Biochemist: The target is prefoldin subunit beta from a Thermoplasmata archaeon: MALPAKLQNDLRQFQRLQQDLNVLDQQRGQMDLKLRETNHTLEELKALPEDAVIYRSVGNLLVKSKGRSEVEGILTEEKETLEVRVKALERQVNHLKERYETMQQELSRALQAAGVMESPEGGLSPSG

The starting minibinder is: MRELERIFKKFFRRNGYKLFISDTSNGKRTFIYIVPKGGDDDEKKAKFFFKLFMKILKLLKSQ

Where does it sit?

Structural biologist: One binder strand pairs with the target's strand around Tyr55 and Ser57, another lies along target helices bearing Thr41 and Glu78, and a binder helix covers target Leu62. All structures and outcomes here are computed, not measured.

Biochemist: Binder Phe20 rests against target Thr41 and Glu44. After Phe20→Asn, how well does it bind?

Structural biologist: Probably less well. The model cannot place this candidate reliably. Small, polar asparagine presumably covers that helix surface poorly.

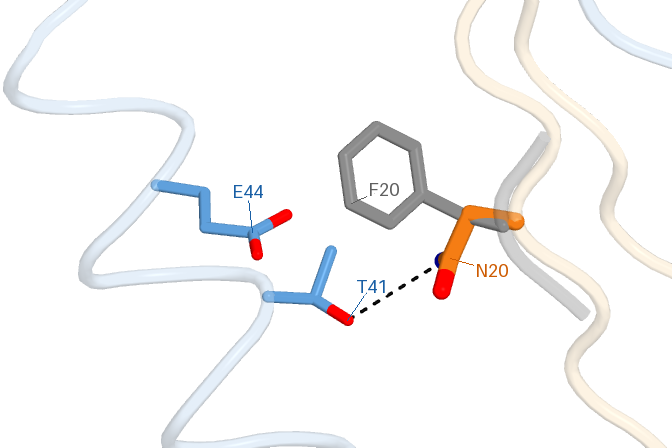
Phe20→Asn beside target Thr41 and Glu44, with the old side chain gray, the new orange and target residues blue. Here and below, any dashes link polar atoms that lie close in one sampled model; a bond that most other predictions lack is treated as absent in the text.

Biochemist: Binder Val35 touches target Leu48 and Ile54, and binder Ala46 touches target Tyr55. Do Val35→Ser and Ala46→Asn, with Phe20→Arg, weaken or strengthen the grip?

Structural biologist: They are predicted to weaken it, leaving the pose uncertain. All three make nonpolar contact residues polar, so any could be responsible.

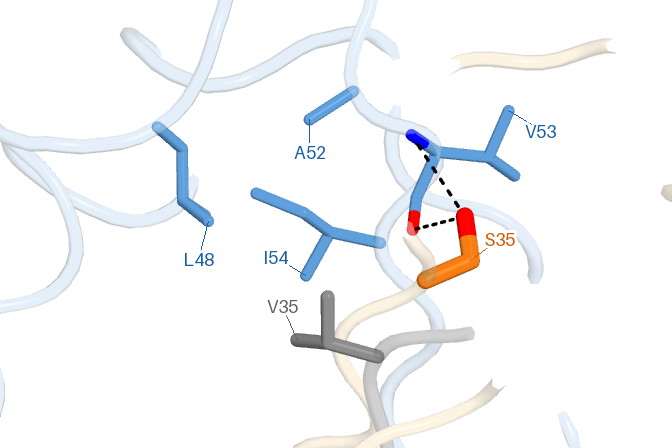
Val35→Ser near target Leu48 and Ile54.

Biochemist: Binder Tyr33 nestles among target Ile54, Arg56, Val71 and Leu75, while binder Lys47 meets target Leu62. True or false: Tyr33→Phe with Lys47→Leu costs binding.

Structural biologist: True, in the prediction. No dependable pose emerges, and this candidate cannot separate the changes.

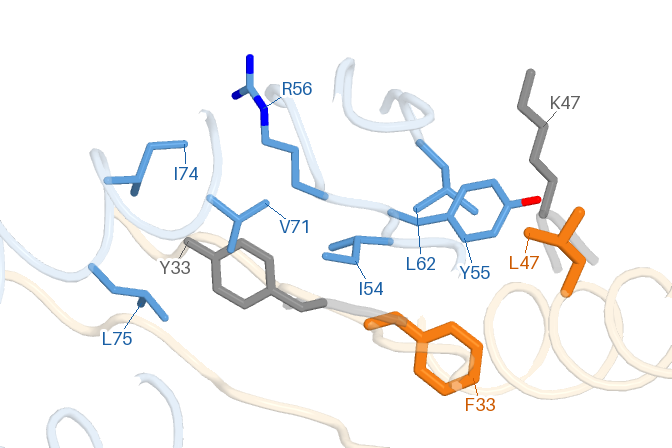
Tyr33→Phe and Lys47→Leu with target Ile54, Leu62, Val71 and Leu75.

Biochemist: Binder Phe50 covers target Ser57, Asn60, Leu61 and Leu62. Would a Phe50→Leu variant bind better or worse?

Structural biologist: Worse, by prediction, with uncertain placement. Leucine is still hydrophobic, so this patch may need a broad ring.

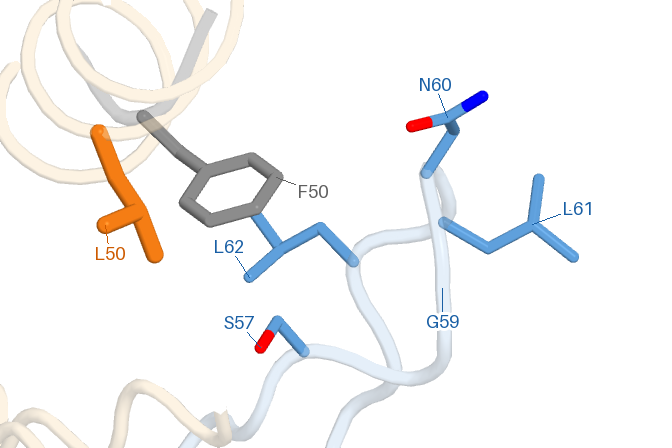
Phe50→Leu by target Ser57, Asn60 and Leu62.

Biochemist: Binder Lys18 and Asp41 form salt bridges with target Glu44 and Lys64, respectively. Asp41 also contacts target Val53 and hydrogen-bonds to Tyr55, which binder Glu43 touches. How is binding after Lys18→Phe, Asp41→Glu and Glu43→Arg?

Structural biologist: Probably far weaker, without a trustworthy pose. Removing one salt bridge and reversing a charge near the other may both hurt.

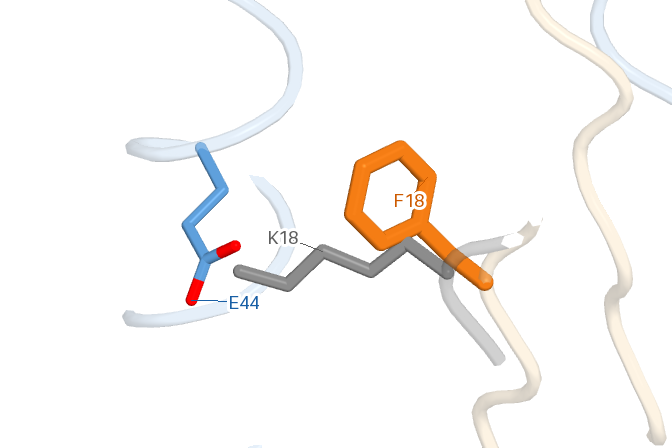
Lys18→Phe by target Glu44, overlaid on the earlier pose.

Biochemist: Does Tyr33→Phe alone, in that pocket by target Val71 and Leu75, weaken or strengthen the grip?

Structural biologist: It is predicted to strengthen it, making this the best design so far. The ring keeps its neighbors, though binder Thr30 loses a hydrogen bond to target Ser57. The largely nonpolar pocket may disfavor a hydroxyl. This also implicates Lys47→Leu in the earlier pair.

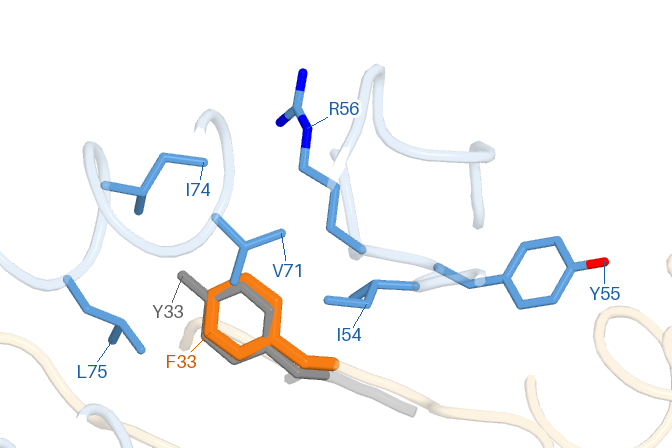
Tyr33→Phe among target Ile54, Arg56, Val71 and Leu75.

Biochemist: Binder Ser25 contacts target Glu78 and Leu82, Phe50 covers the target's Asn60 patch, and binder Met54 grazes Asn60. True or false: Ser25→Val, Phe50→Trp and Met54→Lys cost binding.

Structural biologist: False; predicted binding improves, and all three carry forward. Val25 meets target Glu77. Trp50 keeps the old ring's contacts, and both it and Lys54 hydrogen-bond to the backbone of target Asn60. Those bonds may help, but no change is isolated.

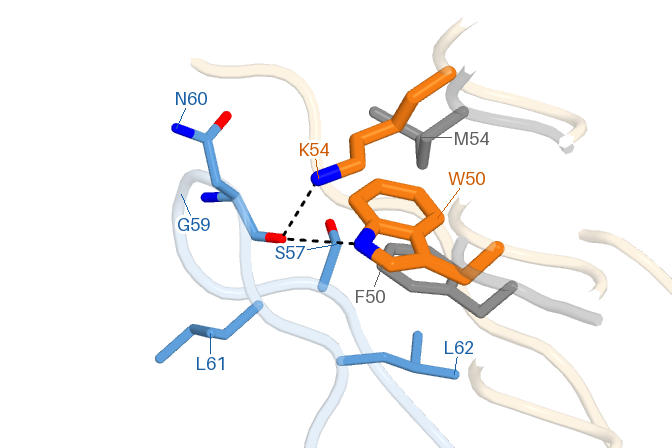
Phe50→Trp and Met54→Lys around target Asn60 and Leu62.

Biochemist: Binder Tyr17 and Ala46 touch target Tyr55, and binder Phe20 now spans target Lys34, Glu37, Thr38, Thr41 and Leu75. Are Tyr17→Trp, Phe20→Val and Ala46→Leu together better or worse?

Structural biologist: Worse; modelled binding drops. Trp17 has no lasting contact, and Val20 retains only target Thr41. Leu46 additionally reaches target Leu62, apparently without compensating.

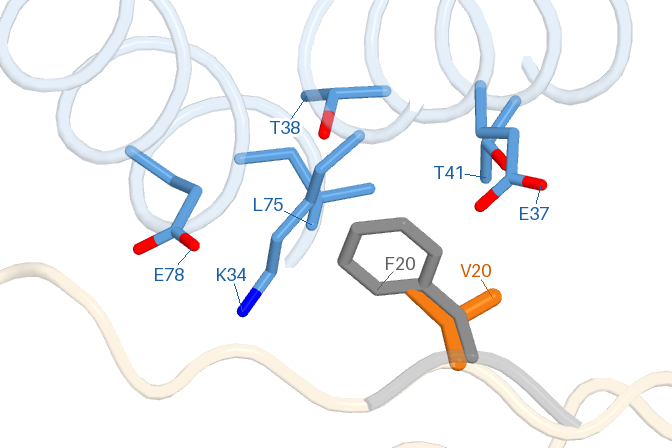
Phe20→Val with target Lys34, Glu37, Thr41 and Leu75.

Biochemist: Binder Arg2 touches target Gln30, and binder Phe31 now lies against target Ser57, pairing backbone to backbone. How is binding after Arg2→Thr and Phe31→Met?

Structural biologist: Probably weaker. Thr2 loses contact, the pose shifts, and Met31 meets target Ile74 instead. Methionine has the same backbone, so the ring may have helped hold the strand in position.

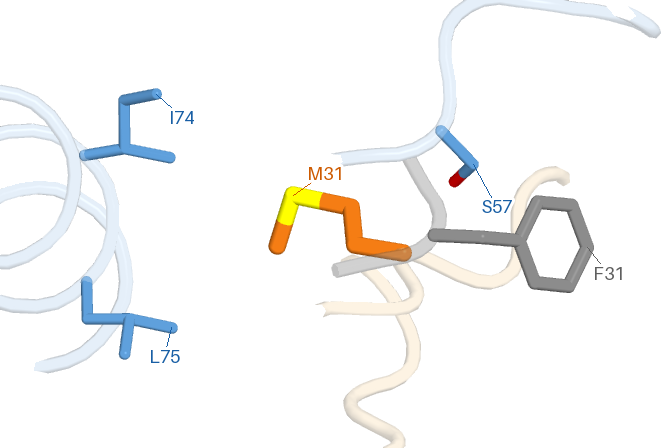
Phe31→Met with target Ser57, Ile74 and Leu75.

Biochemist: Binder Asp23 has a backbone hydrogen bond with target Glu78, despite their like charges, and binder Lys47 only brushes target Leu62. Do Asp23→Glu and Lys47→Ile, with Phe31→Met at the strand pairing, weaken or strengthen the grip?

Structural biologist: They weaken it greatly in the model, and placement is unreliable. Met31 and a hydrophobic residue 47 each appeared in weaker candidates before, making both suspects.

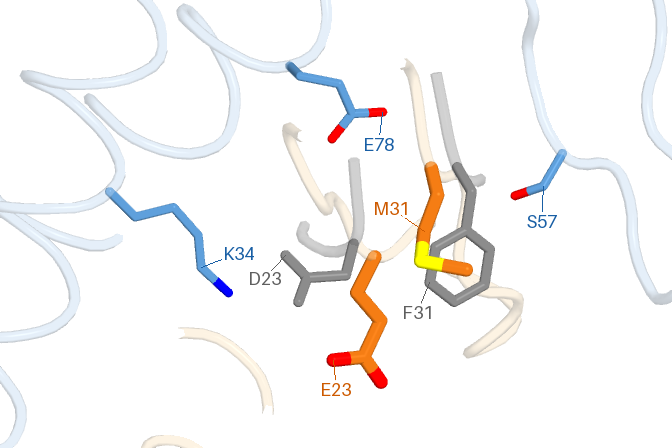
Phe31→Met and Asp23→Glu with target Lys34, Ser57 and Glu78.

Biochemist: Binder Ser22 hydrogen-bonds to target Glu78, Val35 pairs with target Val53, and Trp50 covers target Asn60. True or false: Ser22→Thr, Val35→Trp and Trp50→Asn cost binding.

Structural biologist: True; the predicted loss is large, with no convincing pose. Losing the ring at 50 echoes the leucine result, though bulky Trp35 could also crowd the pairing.

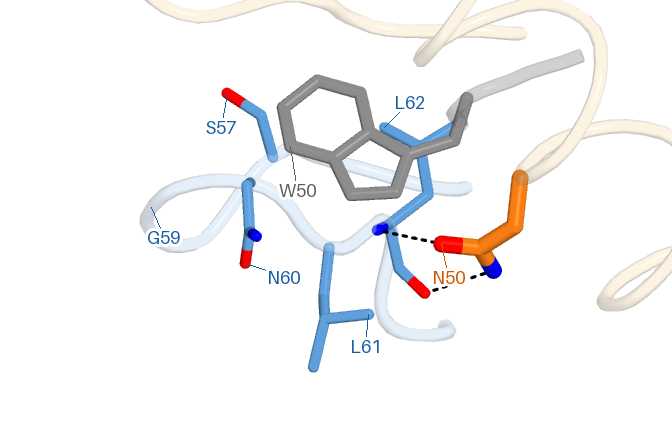
Trp50→Asn by target Ser57, Asn60 and Leu62.

Biochemist: Binder Tyr17 touches target Tyr55. Binder Phe33, its strand having slipped by a residue since the start, now pairs with Tyr55 and touches target Leu62. Would Tyr17→Asn with Phe33→Pro bind better or worse?

Structural biologist: Far worse, the model suggests, and it finds no reliable arrangement. Proline lacks a backbone NH and probably disrupts the pairing, though Asn17 may contribute.

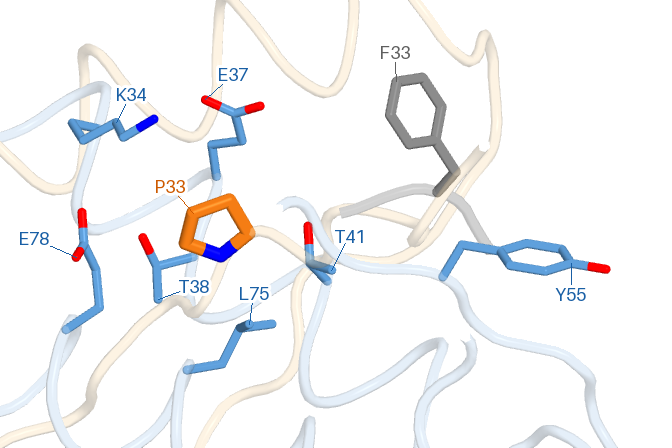
Phe33→Pro with target Tyr55 and Leu75, overlaid on the earlier pose.

Biochemist: Binder Arg29 skims target Ser57, Phe31's pairing partner. How is binding after Arg29→Pro and Phe31→Pro?

Structural biologist: Probably weaker. Pro29 makes no stable contact, and Pro31 merely grazes the target strand, without the hydrogen bonds. Again, proline seems ill suited to strand pairing.

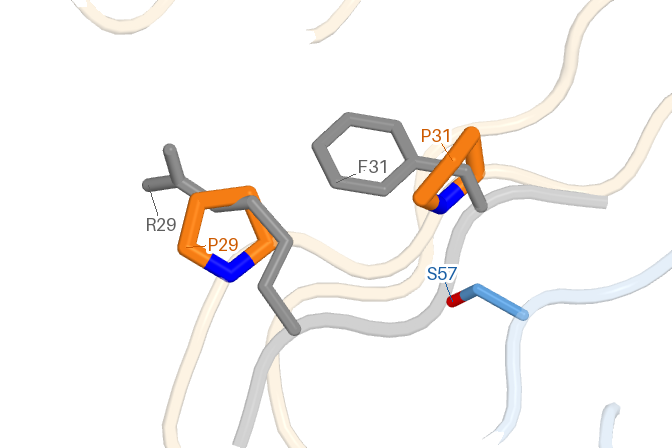
Phe31→Pro and Arg29→Pro near target Ser57.

Biochemist: Binder Leu19 has no regular partner, Asp23 sits by target Glu78, and Ala46 touches target Tyr55. Do Leu19→Val, Asp23→Glu and Ala46→Leu weaken or strengthen the grip?

Structural biologist: They strengthen the predicted grip, giving the best design so far. Val19 stays clear of the target, Glu23 forms a salt bridge with target Lys34, and Leu46 spans target Tyr55 and Leu62. Trading repulsion for attraction and adding nonpolar contact plausibly help. Glu23 and Leu46 both appeared in weaker candidates, so accompanying changes matter.

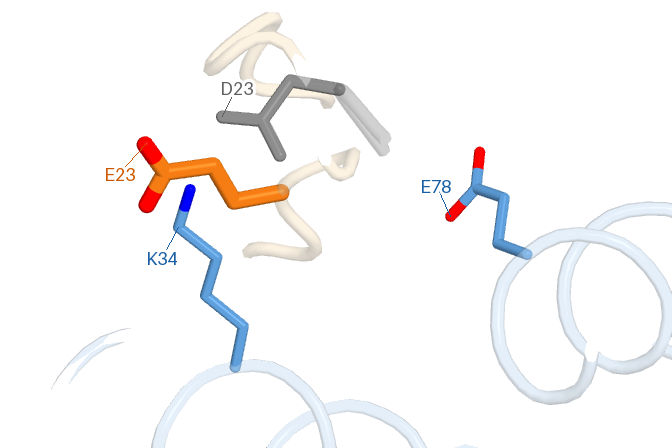
Asp23→Glu with target Lys34 and Glu78.

Biochemist: Binder Phe20 now touches target His40, Thr41 and Glu44, Leu46 spans target Tyr55 and Leu62, and binder Lys51 brushes target Asn60. True or false: Phe20→Met, Leu46→Ala and Lys51→Glu cost binding.

Structural biologist: True, a large predicted loss. Met20 trades target His40 for Leu45, Ala46 loses target Leu62, and Glu51 remains peripheral. Reduced packing may contribute, but these modest differences don't explain so large a drop.

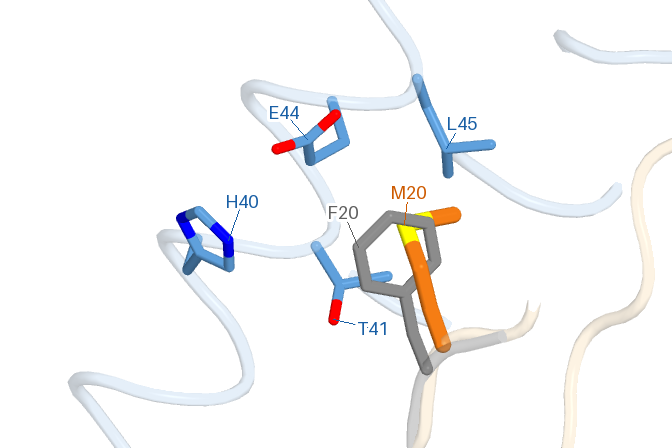
Phe20→Met with target His40, Thr41, Glu44 and Leu45.

Biochemist: Binder Ser22 hydrogen-bonds to target Glu78, while binder Phe49 has no consistent contact. Is Ser22→Leu with Phe49→Tyr better or worse?

Structural biologist: Better; predicted binding improves, and both stay. Leu22 gives up the hydrogen bond but settles against target Glu37, Thr41 and Leu75, while Tyr49 remains off the interface. Filling the groove between helices is the likelier reason, though unproven.

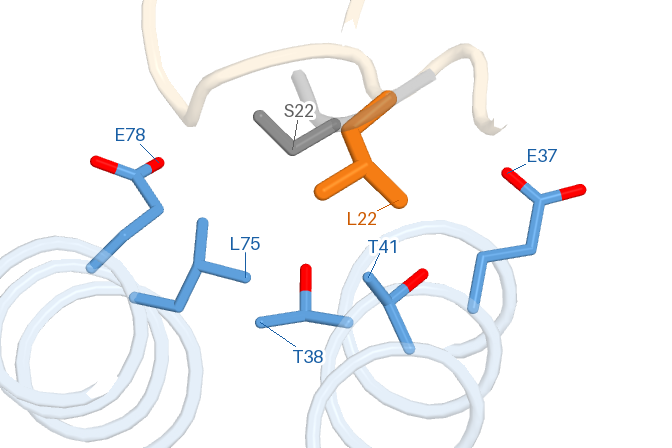
Ser22→Leu among target Glu37, Thr41, Leu75 and Glu78.

Biochemist: Which design is best overall?

Structural biologist: That one, with a confidently modelled interface and far better predicted binding than the start: MRELERIFKKFFRRNGYKVFILETVNGKRTFIFIVPKGGDDDEKKLKFYWKLFKKILKLLKSQ

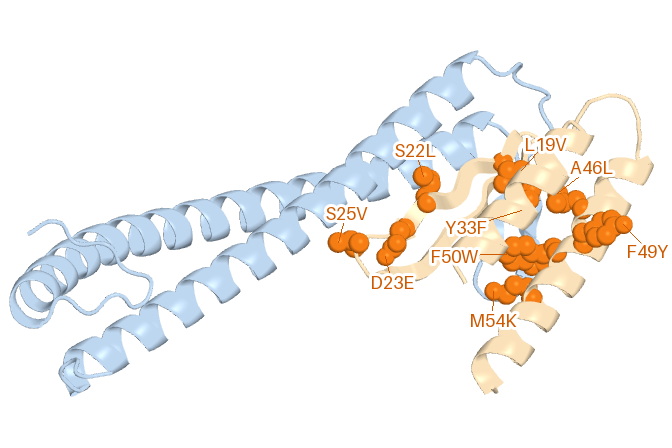
The final complex, target pale blue and binder pale orange, with changed side chains as orange spheres.

Biochemist: What does this target want from a binder?

Structural biologist: The predictions favor a strand whose residues 31, 33 and 35 pair with target Ser57, Tyr55 and Val53, with phenylalanine at 31 and 33. Along the target helices, they favor binder Phe20 over Thr41, Leu22 in the groove, Glu23 facing Lys34, and Val25 near Leu82. The binder helix appears to need a large aromatic at 50 by target Asn60, Leu46 over target Tyr55 and Leu62, and an acid, here Glu43, near target Lys64. Many of these preferences rest on grouped changes. The predictions argue against proline in the pairing strand, losing the rings at 20, 31 or 50, and a hydrophobic replacement for binder Lys47.